# Side-chain preferences of a nanobody directed at a DUF6455 protein

## The target and its site

The target was a DUF6455 domain-containing protein from Pseudorhodobacter, possibly represented here by a single domain. Its site was a largely helical surface with hydrophobic side chains bordered by polar and basic ones.

Target sequence: MTNTAPCPTTTKLLSELTEKLGLPLPEMVGRGLIPAKVAAQMEQNCSACPNPAKCQSYLAAQSGKLDAPPHFCVNTRLLTFLSKTLPKAP

Starting nanobody: EVQLQESGGGLVQAGGSLRLSCAASGSISDNDLLGWYRQAPGKQREVVAVIFFADFTLYVDSVKGRFTISRDNAKNTVYLQMNSLKPEDTAVYYCNVGSTTNPGDEEWGKGTLVTVSS

Computed backbone of the complex, before any changes:
């Protein structure tokens, strides 16, 4: 898949997921907790995700904060470690 | 398929230091997440430290300032320097390499026992 167009839907999904995890990426990057290249890798992973509809349905069913990313997420490994090692936003 | 082998475990008195090594049998990508985990008797395996992009490191709070993860790309090896060891650090330590782009693409080492006596 080419990177000829950013995927606004997957960018919104990543933003919603990370906010529910207490890890808002723009703030974390701005505070120097996450390098910009790590956040960019997550955005690229989401833009190549084979199942964004599953993510959208999952997030729509969540009514509050998440303790962990869903196992089906392409970013599950990175988000799991960030969630366990960085301070979470209230 | 990469195989991982840990070494450097053993018995050490509290306050002591150990350096764990994890040798990989093949090439490790810069996009791979490398990590150390540990499992104490009767406990779940927990993350200790990870390294990504060769220079982005994260540590669980209980080891911050005491443990340092590093990698040597020329040797396909990841290290965990453990200083100021405490009895609660007693566990089997496992090395892990996993893809950050293909969930489920990961390999675990066999583990090395670290025992910290008081």
């Amino acid at each position: 898949m080419t990177n000829t167009a950013p995927c606004p839907t997957t960018t919104k999904l990543l933003s919603e997921l990370t906010e529910k995890l207490g890890l808002p990426l723009p703030e974390m990057v701005g505070r120097g907790l996450i390098p910009a290249k790590v956040a960019a890798q997550m955005e690229q992973n989401c833009s190549a995700c084979p199942n964004p509809a599953k993510c959208q349905s999952y997030l729509a069913a969540q009514s509050g904060k998440l303790d962990a990313p869903p196992h089906f997420c392409v970013n599950t490994r990175l988000l799991t470690f960030l969630s366990k090692t960085l301070p979470k936003a209230p | 398929e990469v195989q991982l082998q840990e070494s450097g475990g053993g018995l050490v008195q509290a306050g002591g230091s150990l350096r764990l090594s994890c040798a990989a049998s093949g090439s490790i990508s810069d996009n791979d997440l490398l990590g150390w985990y540990r499992q104490a008797p009767g406990k779940q395996r927990e993350v200790v430290a990870v390294i990504f992009f060769a220079d982005f490191t994260l540590y669980v709070d209980s080891v911050k300032g005491r443990f340092t993860i590093s990698r040597d790309n020329a040797k396909n090896t990841v290290y965990l320097q453990m200083n100021s060891l405490k009895p609660e650090d007693t566990a089997v330590y496992y090395c892990n390499v996993g893809s950050t782009t293909n969930p489920g693409d990961e390999e675990w080492g066999k583990g090395t026992l670290v025992t910290v006596s008081s």

Residues are numbered sequentially along each chain, without an antibody numbering scheme. All structures, and all judgments of whether binding rose, fell or held, were computed rather than measured.

In the starting model, the binder's Leu33, Tyr37, Val47, Val50 and Leu58 surrounded target Phe81. CDR2 also covered target Pro35, Val38 and Leu78, while CDR3 reached target Asn45, Val74 and Arg77. Each step applied one or more substitutions to the current lead, the best design up to that point.

## CDR2 and the hydrophobic surface

The first step, Phe56Glu, was predicted to weaken binding. The binder's phenylalanine had lain against target Pro35, Val38 and Leu82. Glutamate kept Pro35 and reached Lys37, but left the other two and formed no salt bridge. A carboxylate probably suited this nonpolar patch poorly, and Phe56 was retained.

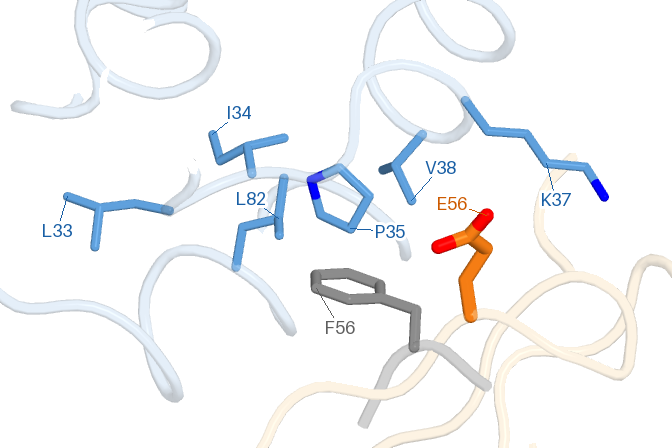
Phe56Glu near target Pro35, Lys37, Val38 and Leu82, with the old side chain gray, the new one orange and target residues blue. In every panel, a dashed line is a polar contact in that particular model; only those that persist from model to model count as bonds in the text.

Carrying Leu58Phe, the modelled complex appeared about as stable as the current lead. The ring kept leucine's contacts with target Phe81 and Thr85 but not Leu86. Binder Asn31 gained a hydrogen bond to target Gln41, while binder Tyr37 and Val47 lost Phe81. These changes may have offset one another, and the lead was unchanged.

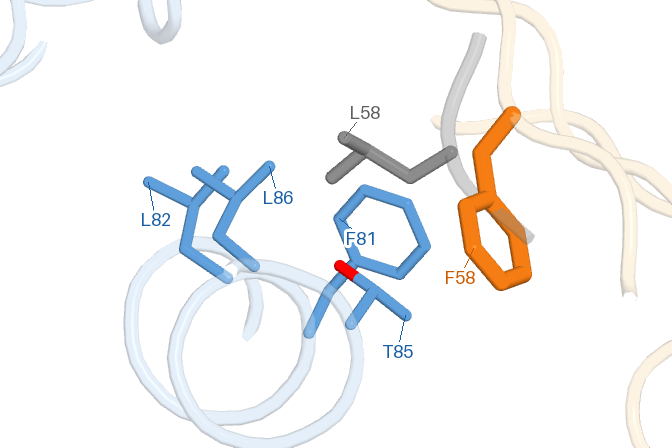
Leu58Phe beside target Phe81, Thr85 and Leu86.

With Phe53Tyr + Phe56Arg, the predicted complex seemed far more loosely bound. The two phenylalanines had covered target Pro35, Lys37, Val38 and Leu82, and the variant could not be placed reliably. Added polarity, including a positive charge near Lys37, was a plausible cause, although neither substitution could be blamed alone. Both were discarded.

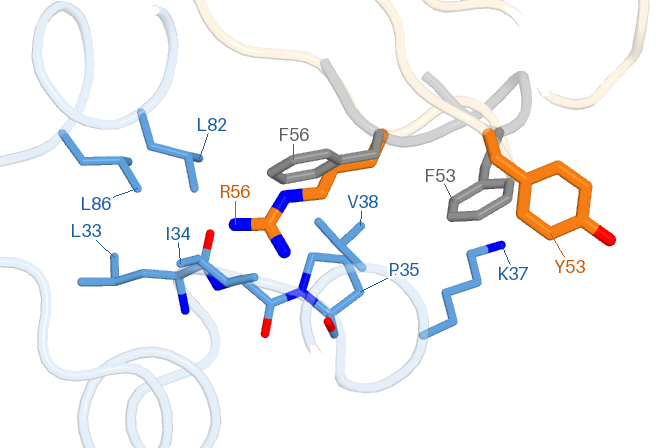
Phe53Tyr + Phe56Arg laid onto the earlier design's pose, near target Pro35, Lys37, Val38 and Leu82.

Given Phe52Ile, computed binding rose. Phenylalanine had touched target Val38 and Leu78, whereas isoleucine touched only Leu78. Binder Phe53 gained target Gln41 and binder Pro103 gained target Arg77, although the salt bridge from binder Asp55 to target Lys37 disappeared. The smaller side chain may have let its neighbors settle more closely. This variant became the current lead.

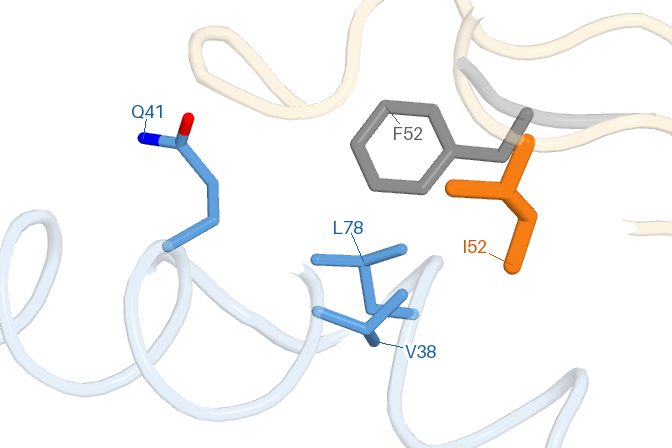
Phe52Ile with target Val38, Gln41 and Leu78.

The Leu58Ala + Thr101Asn variant was next assessed, and its predicted binding was judged better. Alanine kept target Thr85 and gave up Leu86, while position 101 only grazed target Gln41 and Asn45 before and after. Binder Leu33 gained a backbone hydrogen bond to target Arg77 and contact with Leu78, though binder Phe56 left Val38 and Pro103 left Arg77. The binder may have reseated, but this step could not divide the credit. Both substitutions were carried forward.

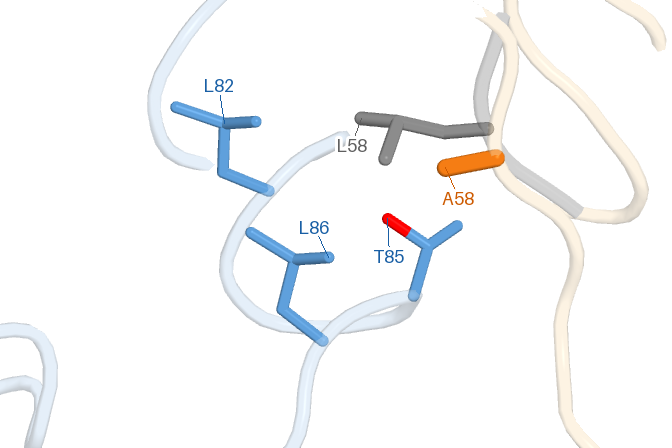
Leu58Ala beside target Leu82, Thr85 and Leu86.

## CDR1 and CDR3 around target Arg77

Checked computationally, Gly98Ser looked like a large loss of affinity. Neither glycine nor serine made more than glancing contact with target Arg77, yet binder Leu33 and Asn96 both lost their hydrogen bonds to it. The loop probably needed glycine's small size or backbone freedom to accommodate the arginine, and Gly98 stayed.

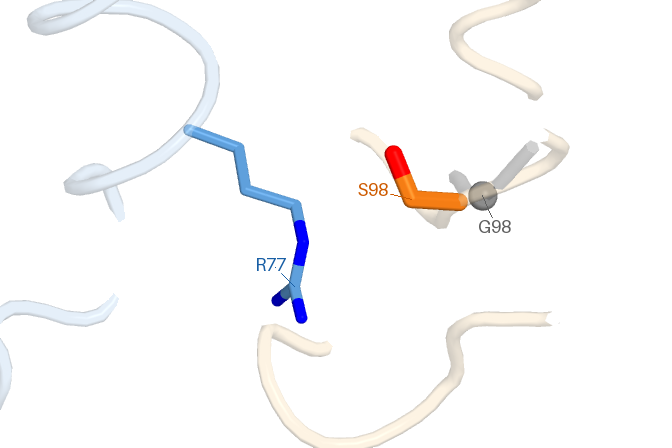
Gly98Ser next to target Arg77.

Carrying Leu34Asp, the complex was predicted to be more stable. Neither residue touched the target consistently, but binder Ile52 gained target Val38, and the backbone of binder Ser99 formed a hydrogen bond to Arg77. The effect was presumably indirect, perhaps through loop shape or a charge complementary to this basic site. The variant became the current lead.

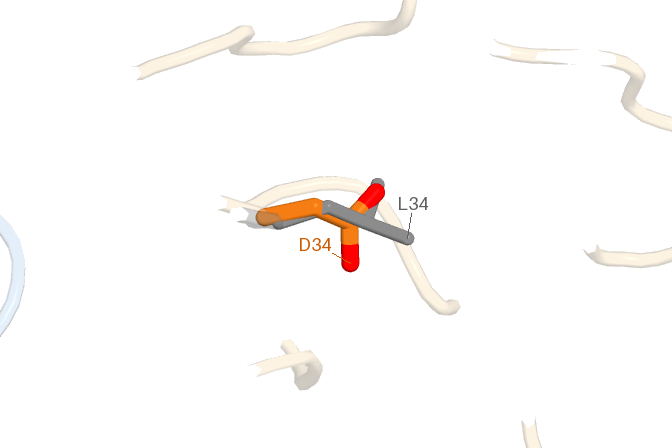
Leu34Asp, with no target residue close enough to be drawn.

With Gly98Pro, the computed complex seemed much more loosely bound. Glycine had only brushed target Arg77, but the proline variant had no dependable binding pose. Proline adds bulk and restricts the backbone, so the result supported the inference drawn from serine. It was set aside.

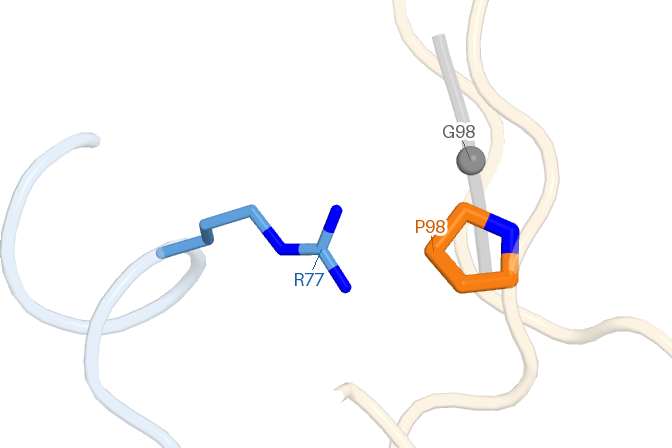
Gly98Pro next to target Arg77.

## The face opposite target Phe81 and Thr85

Given Val50Pro, predicted binding stayed roughly level. Proline rested on target Phe81 as valine had, and no other contacts changed. A compact nonpolar side chain appeared sufficient here, and the lead kept valine.

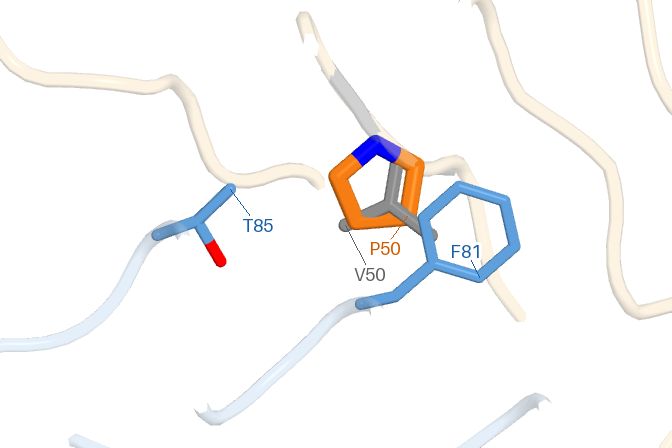
Val50Pro near target Phe81 and Thr85.

The Ala58Ile variant was judged worse in predicted binding. Isoleucine added target Leu86 to alanine's contact with Thr85. Binder Val47 and Val60 also reached Thr85, and binder Phe56 reached target Ile34. The extra contacts did not explain the decline, though bulk at this edge may have worsened the overall seating. Alanine remained.

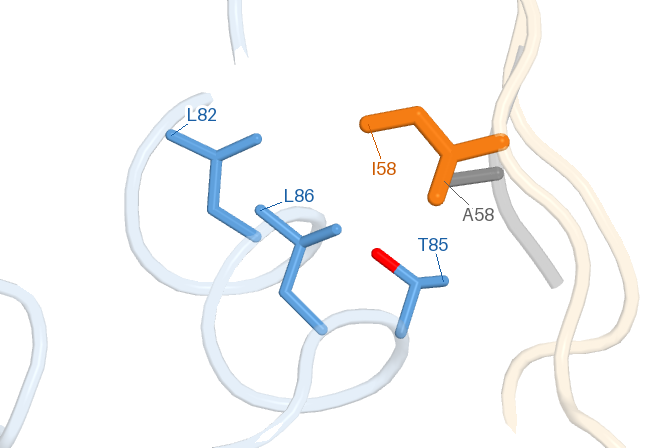
Ala58Ile beside target Leu82, Thr85 and Leu86.

## The center of the site and its rim

In simulation, Leu33Gly + Ile52Arg looked like a severe loss of binding. Binder Leu33 had lain against target Arg77, Leu78 and Phe81, and Ile52 against Val38 and Leu78. The variant yielded no trustworthy pose. Removing one hydrophobic side chain and charging the other probably disrupted the center of the interface, although their effects were not separated. Neither was kept.

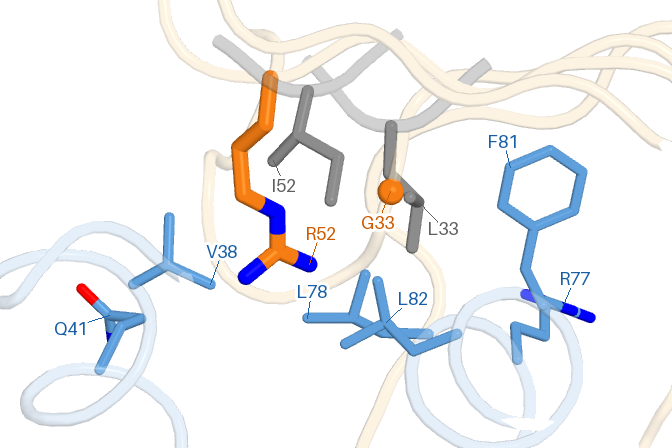
Leu33Gly + Ile52Arg among target Val38, Arg77, Leu78 and Phe81.

Carrying Asn96His + Ser99Gly, the modelled complex appeared less stable than the current lead. Both positions lost their hydrogen bonds to target Arg77, leaving histidine grazing Phe81 and glycine grazing Arg77. Binder Asn102 formed hydrogen bonds to the backbone of target His71, Cys73 and Val74, while binder Pro103 left Val74. The new bonds apparently did not compensate, and the pair was dropped.

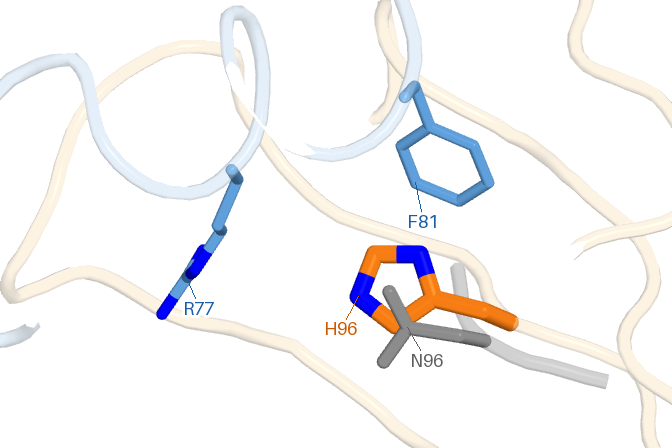
Asn96His near target Arg77 and Phe81.

With Asn101Thr, the predicted complex seemed about as tightly bound. Both residues merely skimmed target Gln41 and Asn45. Because this reversed half of Leu58Ala + Thr101Asn, it suggested that alanine had supplied that gain, though the test came after Leu34Asp had been added. The lead kept Asn101.

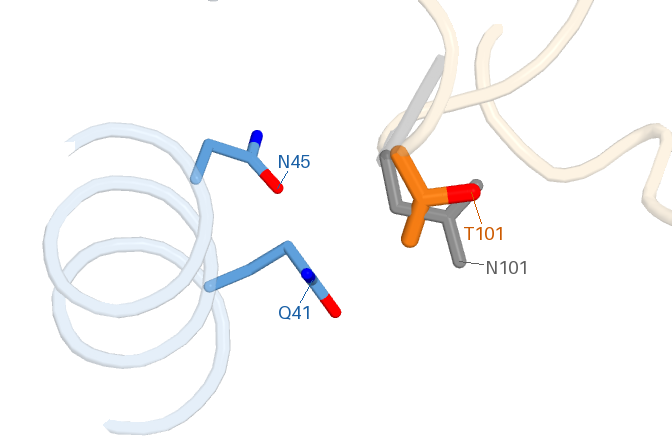
Asn101Thr near target Gln41 and Asn45.

Given Gly35Phe, computed binding dropped sharply. The binder's glycine had scarcely met target Phe81, whereas the new ring pressed against Phe81 and Arg77. Binder Leu33 and Tyr37 lost Phe81, and Leu33 also lost its hydrogen bond to Arg77. Binder Phe56 gained target Ile34 and Ala58 gained Phe81. The ring probably occupied space that the target's side chains needed, and glycine was retained.

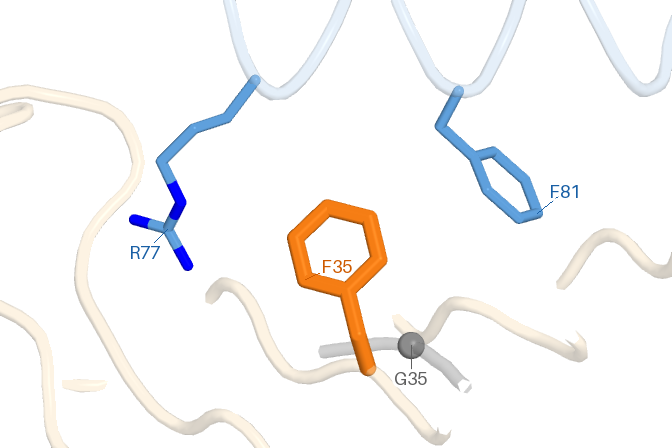
Gly35Phe with target Arg77 and Phe81.

The Tyr59Leu + Asn101Thr variant was judged about equivalent in predicted binding. Position 59 stayed at the fringe of target Thr85, and position 101 at the fringe of Gln41 and Asn45. Both appeared peripheral, and the lead did not change.

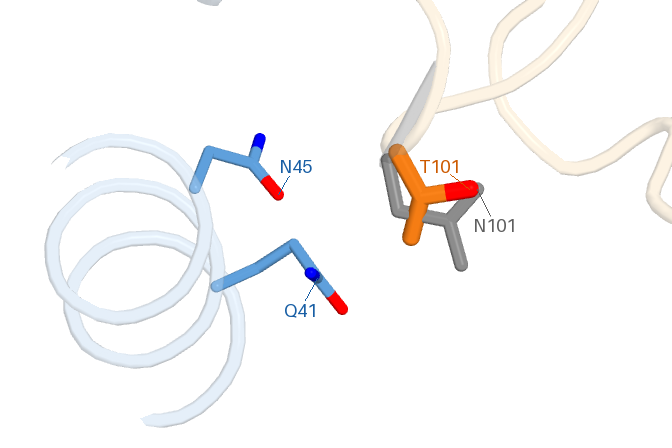
Asn101Thr beside target Gln41 and Asn45.

## The side chains facing target Leu78

Examined computationally, Ile52Phe looked like a large decline in binding. The restored phenylalanine kept isoleucine's contacts with target Val38 and Leu78 and added Leu82, so lost contacts were not the explanation. As with the forward substitution, the smaller branched side chain was preferred, perhaps for its shape, and it stayed.

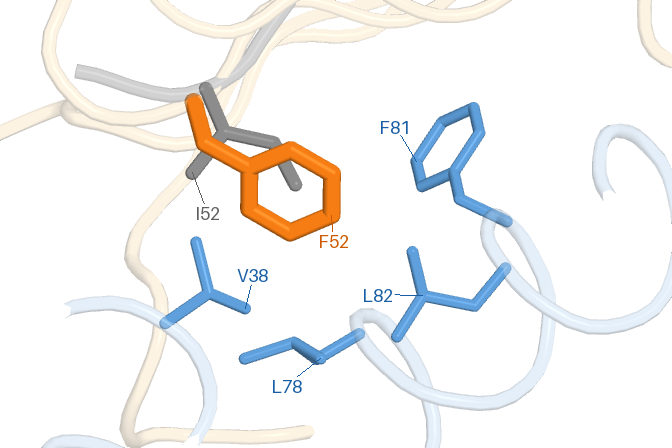
Ile52Phe among target Val38, Leu78, Phe81 and Leu82.

Carrying Leu33Trp, the modelled complex appeared far less stable. Tryptophan still touched target Arg77, Leu78 and Phe81 but lost the backbone hydrogen bond to Arg77. Binder Ile52 separated from Val38 and Leu78, and Tyr37 from Phe81, although binder Phe56 gained Leu82 and Ala58 gained Phe81. The indole probably wedged its neighbors away, and it was not adopted.

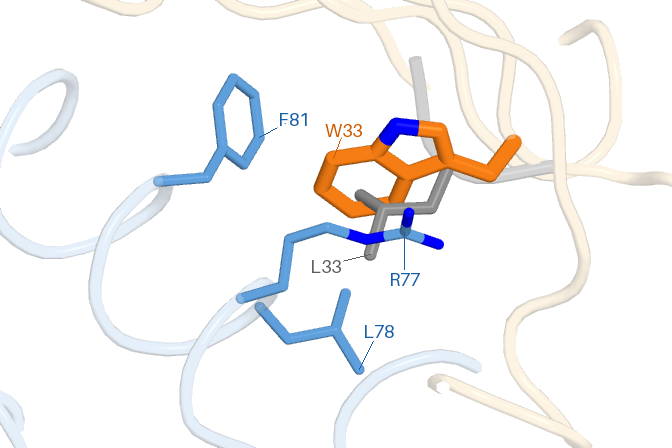
Leu33Trp against target Arg77, Leu78 and Phe81.

With Leu33Phe, the predicted complex seemed much more loosely bound. Phenylalanine preserved all of leucine's contacts, including the hydrogen bond, but binder Ile52 lost target Leu78 and binder Ser99 lost its bond to Arg77. This smaller ring also appeared to crowd the surrounding interface, and leucine remained.

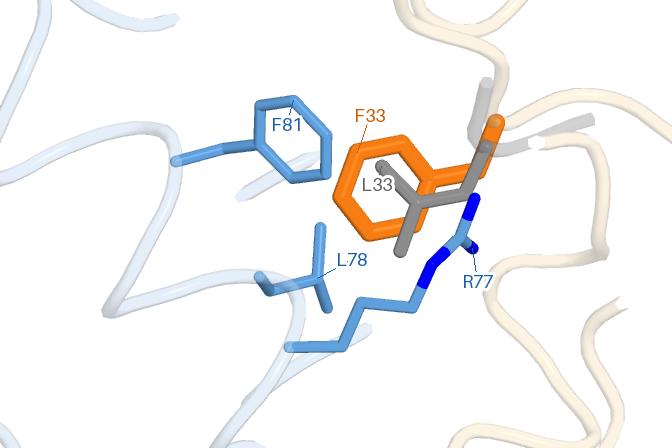
Leu33Phe against target Arg77, Leu78 and Phe81.

## The interface as a whole

The best design was the lead established by Leu34Asp, and it carried Leu34Asp + Phe52Ile + Leu58Ala + Thr101Asn. Its predicted binding was far better than that of the starting nanobody, and its interface was modelled with confidence.

Final sequence: EVQLQESGGGLVQAGGSLRLSCAASGSISDNDLDGWYRQAPGKQREVVAVIIFADFTAYVDSVKGRFTISRDNAKNTVYLQMNSLKPEDTAVYYCNVGSTNNPGDEEWGKGTLVTVSS

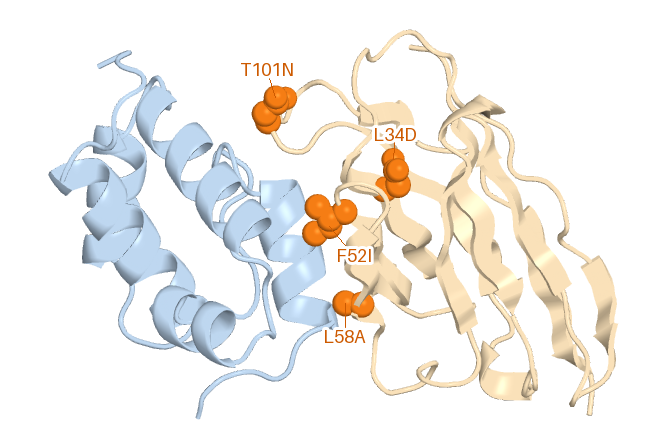
The whole final complex, with the target pale blue, the binder pale orange and side chains that differ from the start as orange spheres.

The predictions favored a closely fitted hydrophobic center over target Val38, Leu78 and Phe81. On the binder, this meant leucine at 33 and isoleucine at 52, with Tyr37, Val47 and a compact nonpolar residue at 50 around Phe81. Phenylalanines at 53 and 56 covered the adjoining surface, including target Pro35 and Lys37. Alanine was preferred at 58, opposite target Thr85.

The main polar anchor was target Arg77, held by binder Asn96, the backbones of Leu33 and Ser99, and a salt bridge from Glu106. Binder Thr100 added a backbone hydrogen bond to target Asn45, and Pro103 rested on Val74. Glycines at binder positions 35 and 98 appeared to leave room for Phe81 and Arg77. Aspartate was favored over leucine at 34 despite making no steady contact, while 59 and 101 tolerated the changes tried.

The predictions disfavored aromatic rings at binder positions 33, 35 and 52, charge on the hydrophobic patches, and changes that cost hydrogen bonds to target Arg77. A larger side chain that touched more of the target often fared worse than a smaller one, so fit was a better guide than contact alone.